Scientist: The target is a Pseudomonadota protein with a LysR-type helix-turn-helix domain.

Its sequence, possibly just one domain, is MDTKWLEDFVSLAETRSFSRSAQLRHITQSAFSRRIQSLEAWAGTDLINRSSYPTTLTPAGEVLHAKALELLQSLQSIKSEMKDEHDPKSDNHPA

The starting design, a 94-residue minibinder, is SIEQAKIDILKRKFQALVEMAEAGEDPKVVIKKLKKLLLDVGRMQKVIFILLQEDPENKAENEEYEAQLIALSNEIDDLFEYLYAVEAAQEAAQ

Backbone model:
Amino acid sequence: MDTKWLEDFVSLAETRSFSRSAQLRHITQSAFSRRIQSLEAWAGTDLINRSSYPTTLTPAGEVLHAKALELLQSLQSIKSEMKDEHDPKSDNHPA
Amino acid sequence: SIEQAKIDILKRKFQALVEMAEAGEDPKVVIKKLKKLLLDVGRMQKVIFILLQEDPENKAENEEYEAQLIALSNEIDDLFEYLYAVEAAQEAAQ
Repeated sequence: MDTKWLEDFVSLAETRSFSRSAQLRHITQSAFSRRIQSLEAWAGTDLINRSSYPTTLTPAGEVLHAKALELLQSLQSIKSEMKDEHDPKSDNHPA
Repeated sequence: SIEQAKIDILKRKFQALVEMAEAGEDPKVVIKKLKKLLLDVGRMQKVIFILLQEDPENKAENEEYEAQLIALSNEIDDLFEYLYAVEAAQEAAQ
């Protein structure tokens, strides 16, 4: 699972348009569609309701959307913590 | 190819719905049929996604099928917007 897929999904949930979200994400609609489908494969379930316009979320998609900003923020915090643990300044501080 | 034949069927179904809309058919009827078509397009997009992962020897062909399905889905979205606008205008006039 790639965090870019989560960012794409959040954009889709908010714009409700594959075309609009692909534009905002600065990628082709083909690439955007593949990333959404990759996220659904990772989740093991559909996140997007395929029979609706404008685009809507499945119940699983609603769960993920509600948590996605927290997940993305937590991943950034974890990355920062791992960088600080590896940083020579961090290593020189403990004692 | 089997994939192209299936996509051509979806395109013909879409054109039939465009003709119904242009003929002034009840937008609720056309919207219902258009939702069914969108589901079929989405199912075909899933099939092509699997082929892109599992059949690399035919990558170029499968990328072309993907592009056609995306273009069709965008046309379907445009028809939805038109039909919803017609429906809203009819409701405002009542």

Where does it sit?

Colleague: Its second and third helices cover the target's helical Q29, S30, R34, Q37 and S38, and loop residues D46, S51 and Y53. All structures and outcomes here are computed, with no measurements behind them.

Scientist: Would E to I at binder position 66 make it bind less well?

Colleague: Yes, far less well, by prediction. E66 touches target S30 and forms a salt bridge with R34. Isoleucine cannot pair with that charge, which may be why no reliable placement emerges.

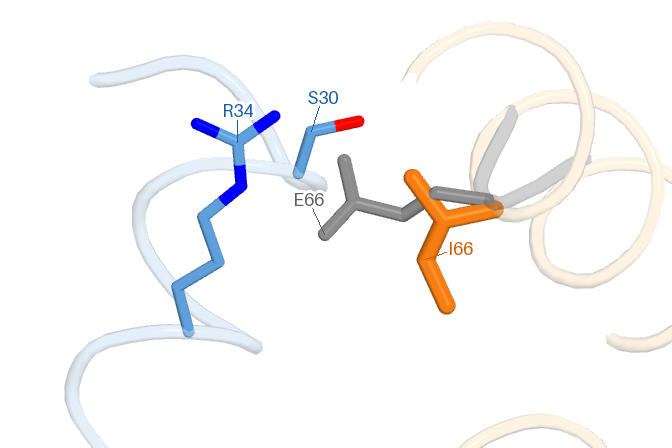
E to I at position 66 near target S30 and R34, overlaid on the earlier pose, with the old side chain gray, the new orange and target residues blue. Here and below, any dashes link polar atoms that lie close in one sampled model; only those that persist from model to model count as bonds in the text.

Scientist: Do L to K at position 38 and E to K at 66 help or hurt?

Colleague: They are predicted to hurt, and the docking becomes uncertain. L38 rests against target S51, and lysine at 66 would face R34 with a like charge. Either mutation could be responsible.

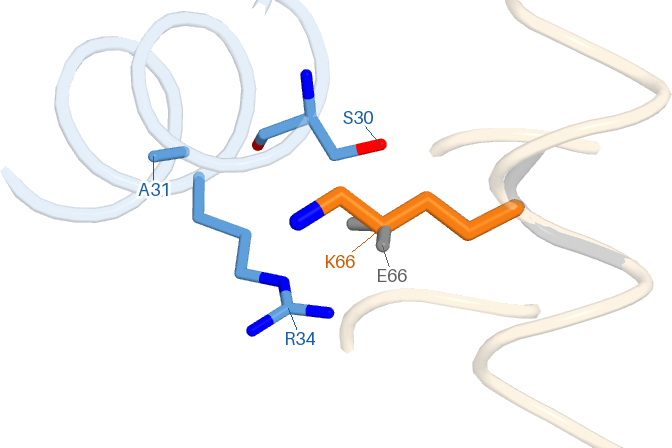
E to K at position 66, overlaid on the earlier pose beside target S30, A31 and R34.

Scientist: Is S to Q at position 73 expected to increase affinity?

Colleague: Yes, an increase is expected, making this the working design. Serine has no stable contact, while the longer glutamine just reaches target F18 and Q29. Binder L39 also meets S51, and binder Y84 hydrogen-bonds to Y53's backbone, though E66 leaves S30.

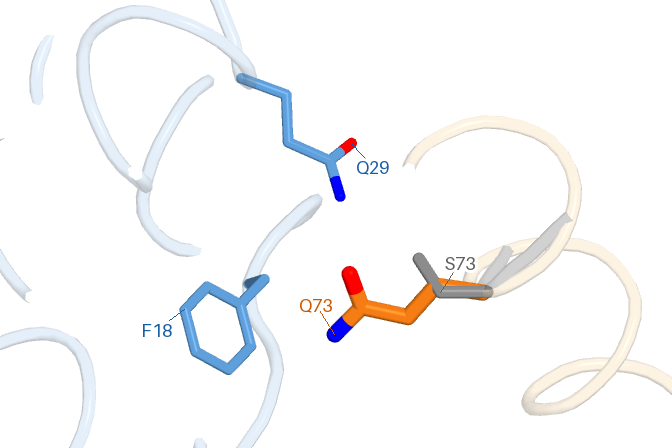
S to Q at position 73, with target F18 and Q29.

Scientist: Would K to G at position 35 with E to Y at 66 weaken binding?

Colleague: Yes, greatly, in the prediction, with no dependable pose. K35 only grazes target S51, but glycine can loosen a helix, and tyrosine forfeits the salt bridge to R34.

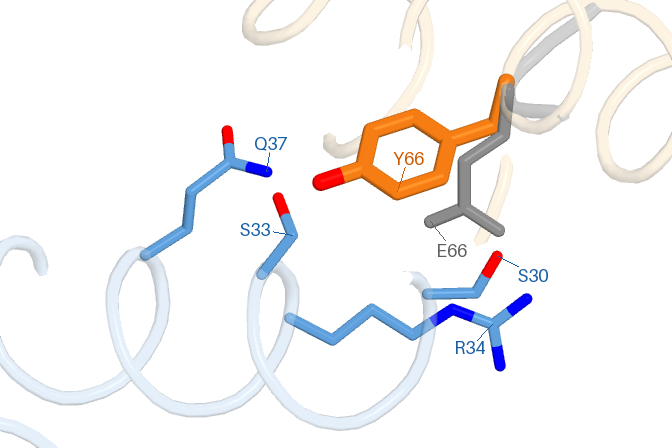
E to Y at position 66, overlaid on the earlier pose near target S30, S33, R34 and Q37.

Scientist: Do L to A at position 38 and E to K at 61 help or hurt?

Colleague: They help, by prediction, and both are carried forward. Leucine lies against target R50, S51 and S52; alanine keeps only S51. Meanwhile binder F49 gains target S38, Q73 settles on F18, and F80 meets S52. Less bulk may allow closer seating, but position 61, though it has no lasting contact, could contribute.

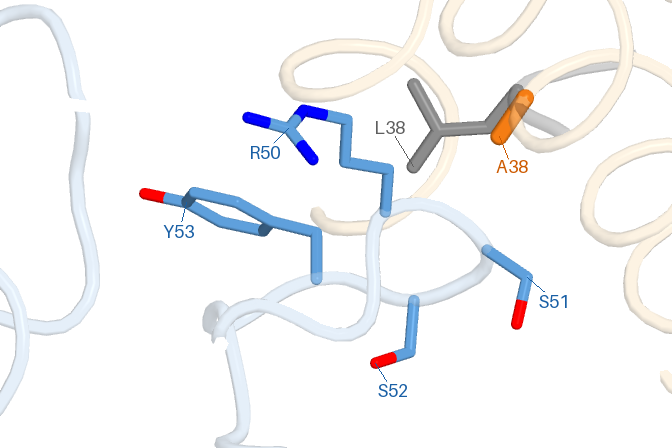
L to A at position 38, with target R50, S51, S52 and Y53.

Scientist: Is N to S at position 74 expected to raise affinity?

Colleague: No, a large decrease is expected. Asparagine hydrogen-bonds to target Q29, which the shorter serine merely brushes. Contacts with target F18, S52 and Y53's backbone also go, suggesting that this bond steadies the helix.

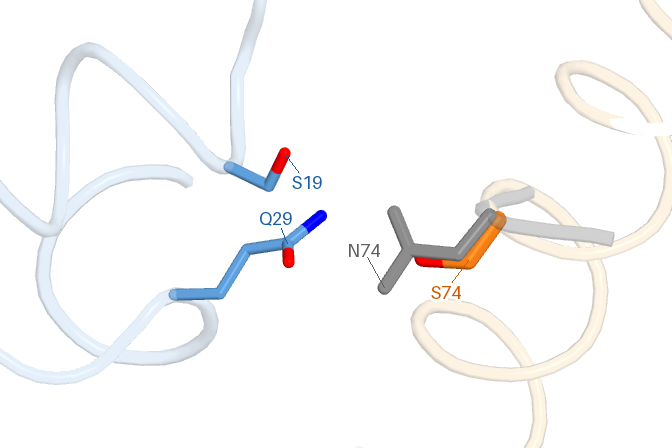
N to S at position 74, with target S19 and Q29.

Scientist: Would D to N at position 77 weaken binding?

Colleague: Yes, weaker binding is predicted. Both side chains lie against target Y53, but the F18 and S52 contacts disappear. The contacts don't explain why removing this charge matters.

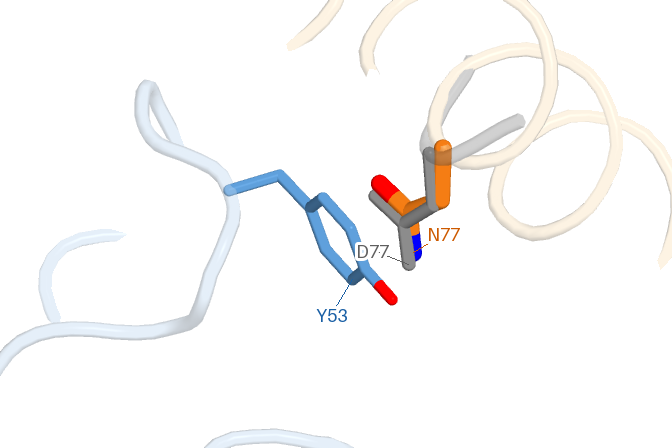
D to N at position 77, with target Y53.

Scientist: Do I to L at position 70 and Q to N at 73 help or hurt?

Colleague: They hurt predicted binding badly. Leucine still covers target Q29 and S30, but asparagine falls short of F18. Binder Y84 gains packing on Y53, while F80 loses S52. Lost reach is plausible, though leucine's different branching may matter too.

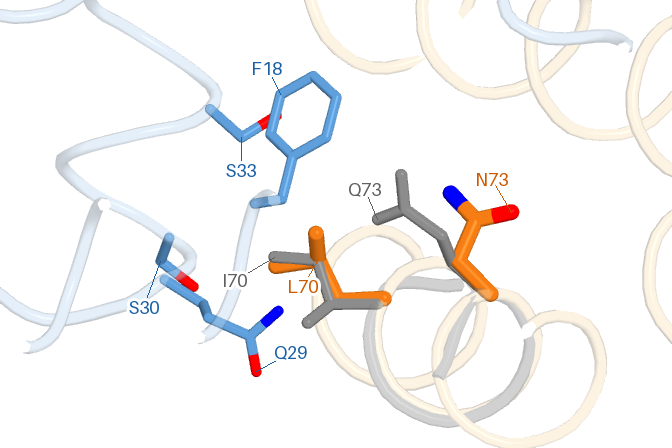
I to L at position 70 and Q to N at 73, with target F18, Q29, S30 and S33.

Scientist: Should K to N at position 46 with F to L at 80 increase affinity?

Colleague: No, a steep drop is expected, and the placement is unreliable. K46 forms salt bridges with target E40 and D46, despite the nearby positive R50, and F80 lies against S52 and Y53. A charge and an aromatic ring go together, so their effects can't be separated.

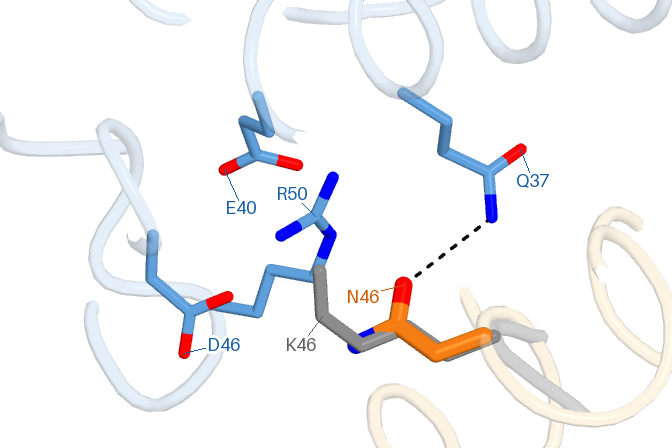
K to N at position 46, with target Q37, E40, D46 and R50.

Scientist: Would F to W at position 49 with E to Q at 81 bind less well?

Colleague: Yes, less well, as modelled. Tryptophan keeps target R34, Q37 and S38 and adds A41. Glutamine still touches target Y53 but loses glutamate's hydrogen bond. Binder Y84 trades its backbone bond for packing on Y53, and the F18 and S52 contacts vanish. A wider footprint at 49 doesn't ensure a better design.

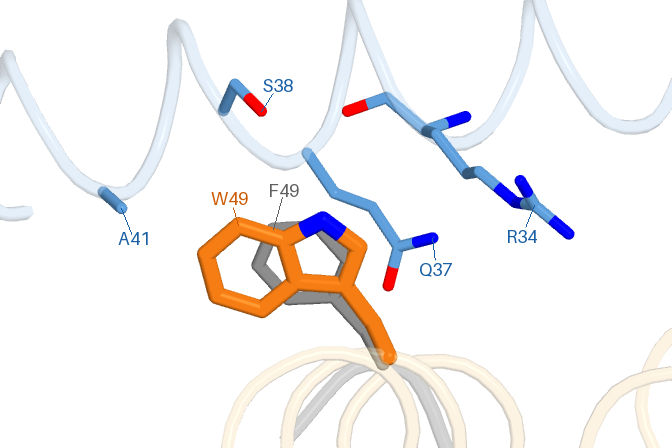
F to W at position 49, with target R34, Q37, S38 and A41.

Scientist: Do Q to E at position 73 and N to T at 74 help or hurt?

Colleague: They hurt greatly in the prediction, leaving the docking unresolved. The amides that meet target F18 and Q29 give way to a charge and a short, branched side chain, either perhaps a poor fit.

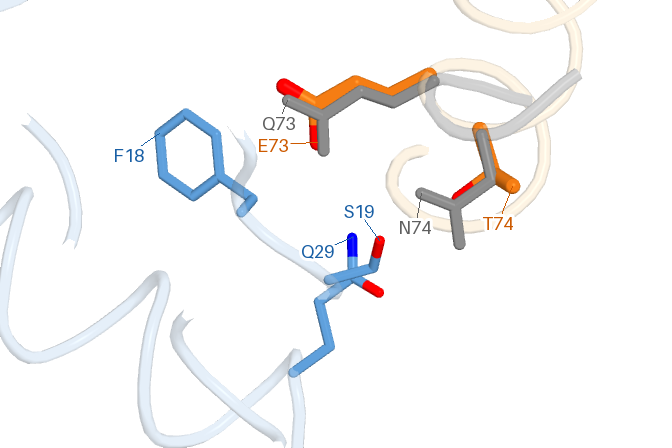
Q to E at position 73 and N to T at 74, with target F18, S19 and Q29.

Scientist: Are Q to Y at position 45 and N to S at 74 expected to increase affinity?

Colleague: No, a large decrease is expected, without a trustworthy pose. Q45 only skims target Q37 and R50. Serine at 74 is already costly alone, so this says little about tyrosine.

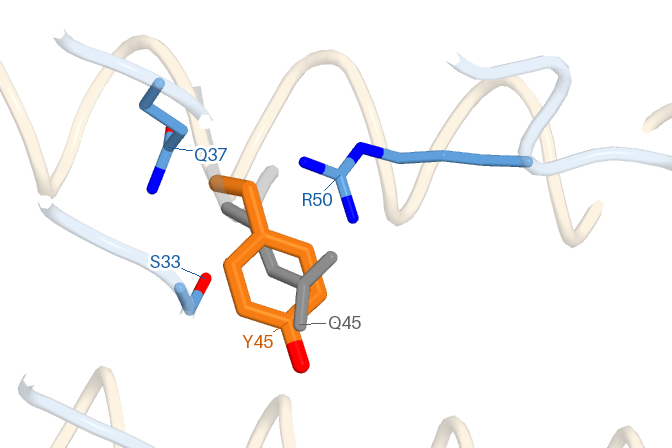
Q to Y at position 45, with target S33, Q37 and R50.

Scientist: Would Q to R at position 45, alone, weaken binding?

Colleague: Yes, sharply, by prediction, and the binder has no convincing placement. Arginine would put a long, positive side chain near target R50, so repulsion or crowding could be the cause.

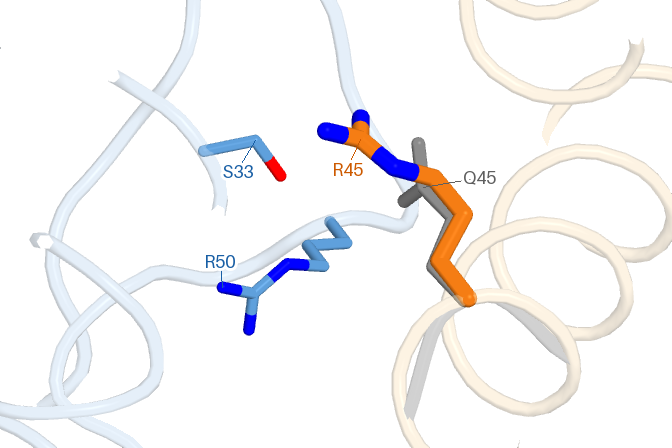
Q to R at position 45, overlaid on the earlier pose near target S33 and R50.

Scientist: Does N to H at position 74 help or hurt?

Colleague: It is predicted to hurt severely, with the pose in doubt. Histidine can hydrogen-bond, but its ring probably cannot reproduce asparagine's geometry toward target Q29.

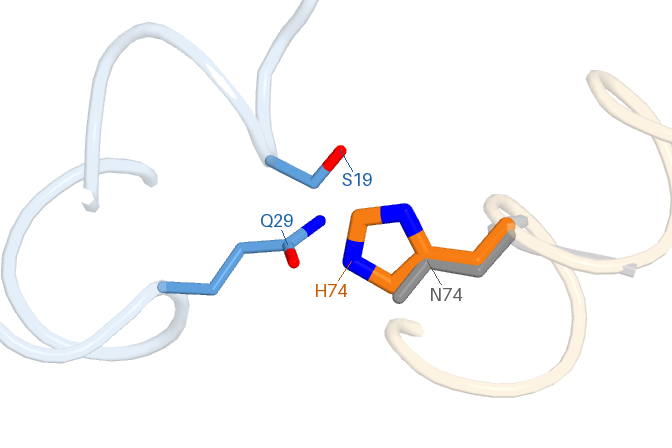
N to H at position 74, overlaid on the earlier pose near target S19 and Q29.

Scientist: Should F to L at position 14 with K to V at 59 raise affinity?

Colleague: Yes, an increase is expected, and both join the working design. Neither position holds a contact with the target before or after, and binder F80 loses S52, so the contacts don't explain the gain.

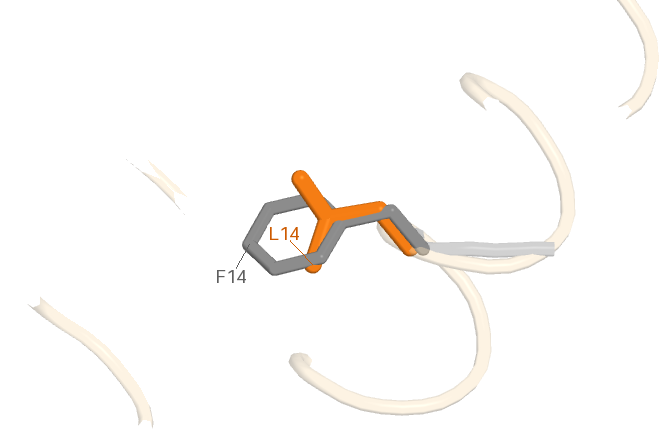
F to L at position 14, with no target residue close enough to draw.

Scientist: Would A to K at position 38 with N to Y at 62 bind less well?

Colleague: Yes, far less well, as computed, with no credible docking. A38 sits against target S51, while N62 has no regular partner. Lysine might crowd that loop or repel R50, but it never appears alone.

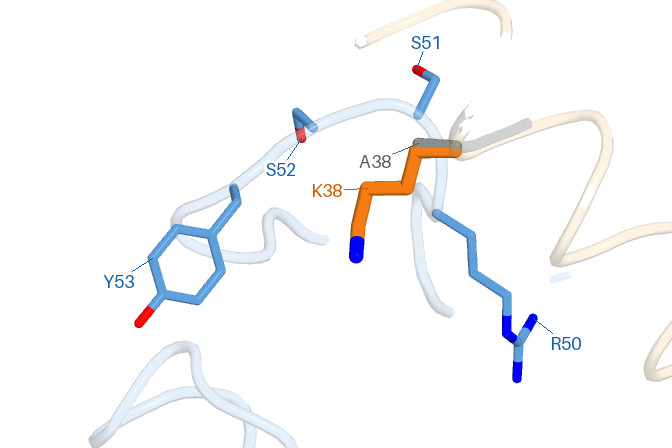
A to K at position 38, overlaid on the earlier pose beside target R50, S51, S52 and Y53.

Scientist: Which design is best overall?

Colleague: The one with L14, A38, V59, K61 and Q73. It is predicted to bind far better than the start, with a confidently modelled interface.

Its sequence is SIEQAKIDILKRKLQALVEMAEAGEDPKVVIKKLKKLALDVGRMQKVIFILLQEDPENVAKNEEYEAQLIALQNEIDDLFEYLYAVEAAQEAAQ

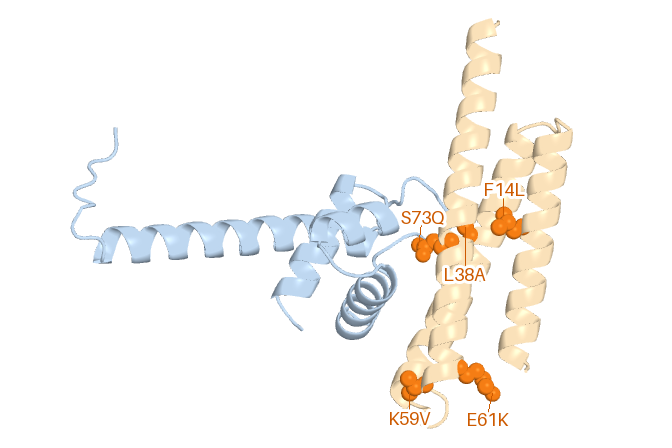
The final complex, with the target pale blue, the binder pale orange and side chains that differ from the start as orange spheres.

Scientist: So what does this target want from a binder?

Colleague: The predictions favor acidic side chains at binder positions 63 and 66 for target R34, asparagine at 74 for Q29, and glutamine at 73 to reach F18. Around target Y53, they favor keeping the binder's D77, F80, E81 and Y84.

The best design also has lysine at 46 for target D46, phenylalanine at 49 over R34, Q37 and S38, isoleucine at 70 on Q29 and S30, and a small alanine at 38, flanked by K35 and L39, against S51. Evidence for these is less direct, since they change only in pairs or not at all.

The clearest things to avoid are losing the acid at 66, replacing asparagine at 74, neutralizing 77, and placing arginine at 45 near the target's R50.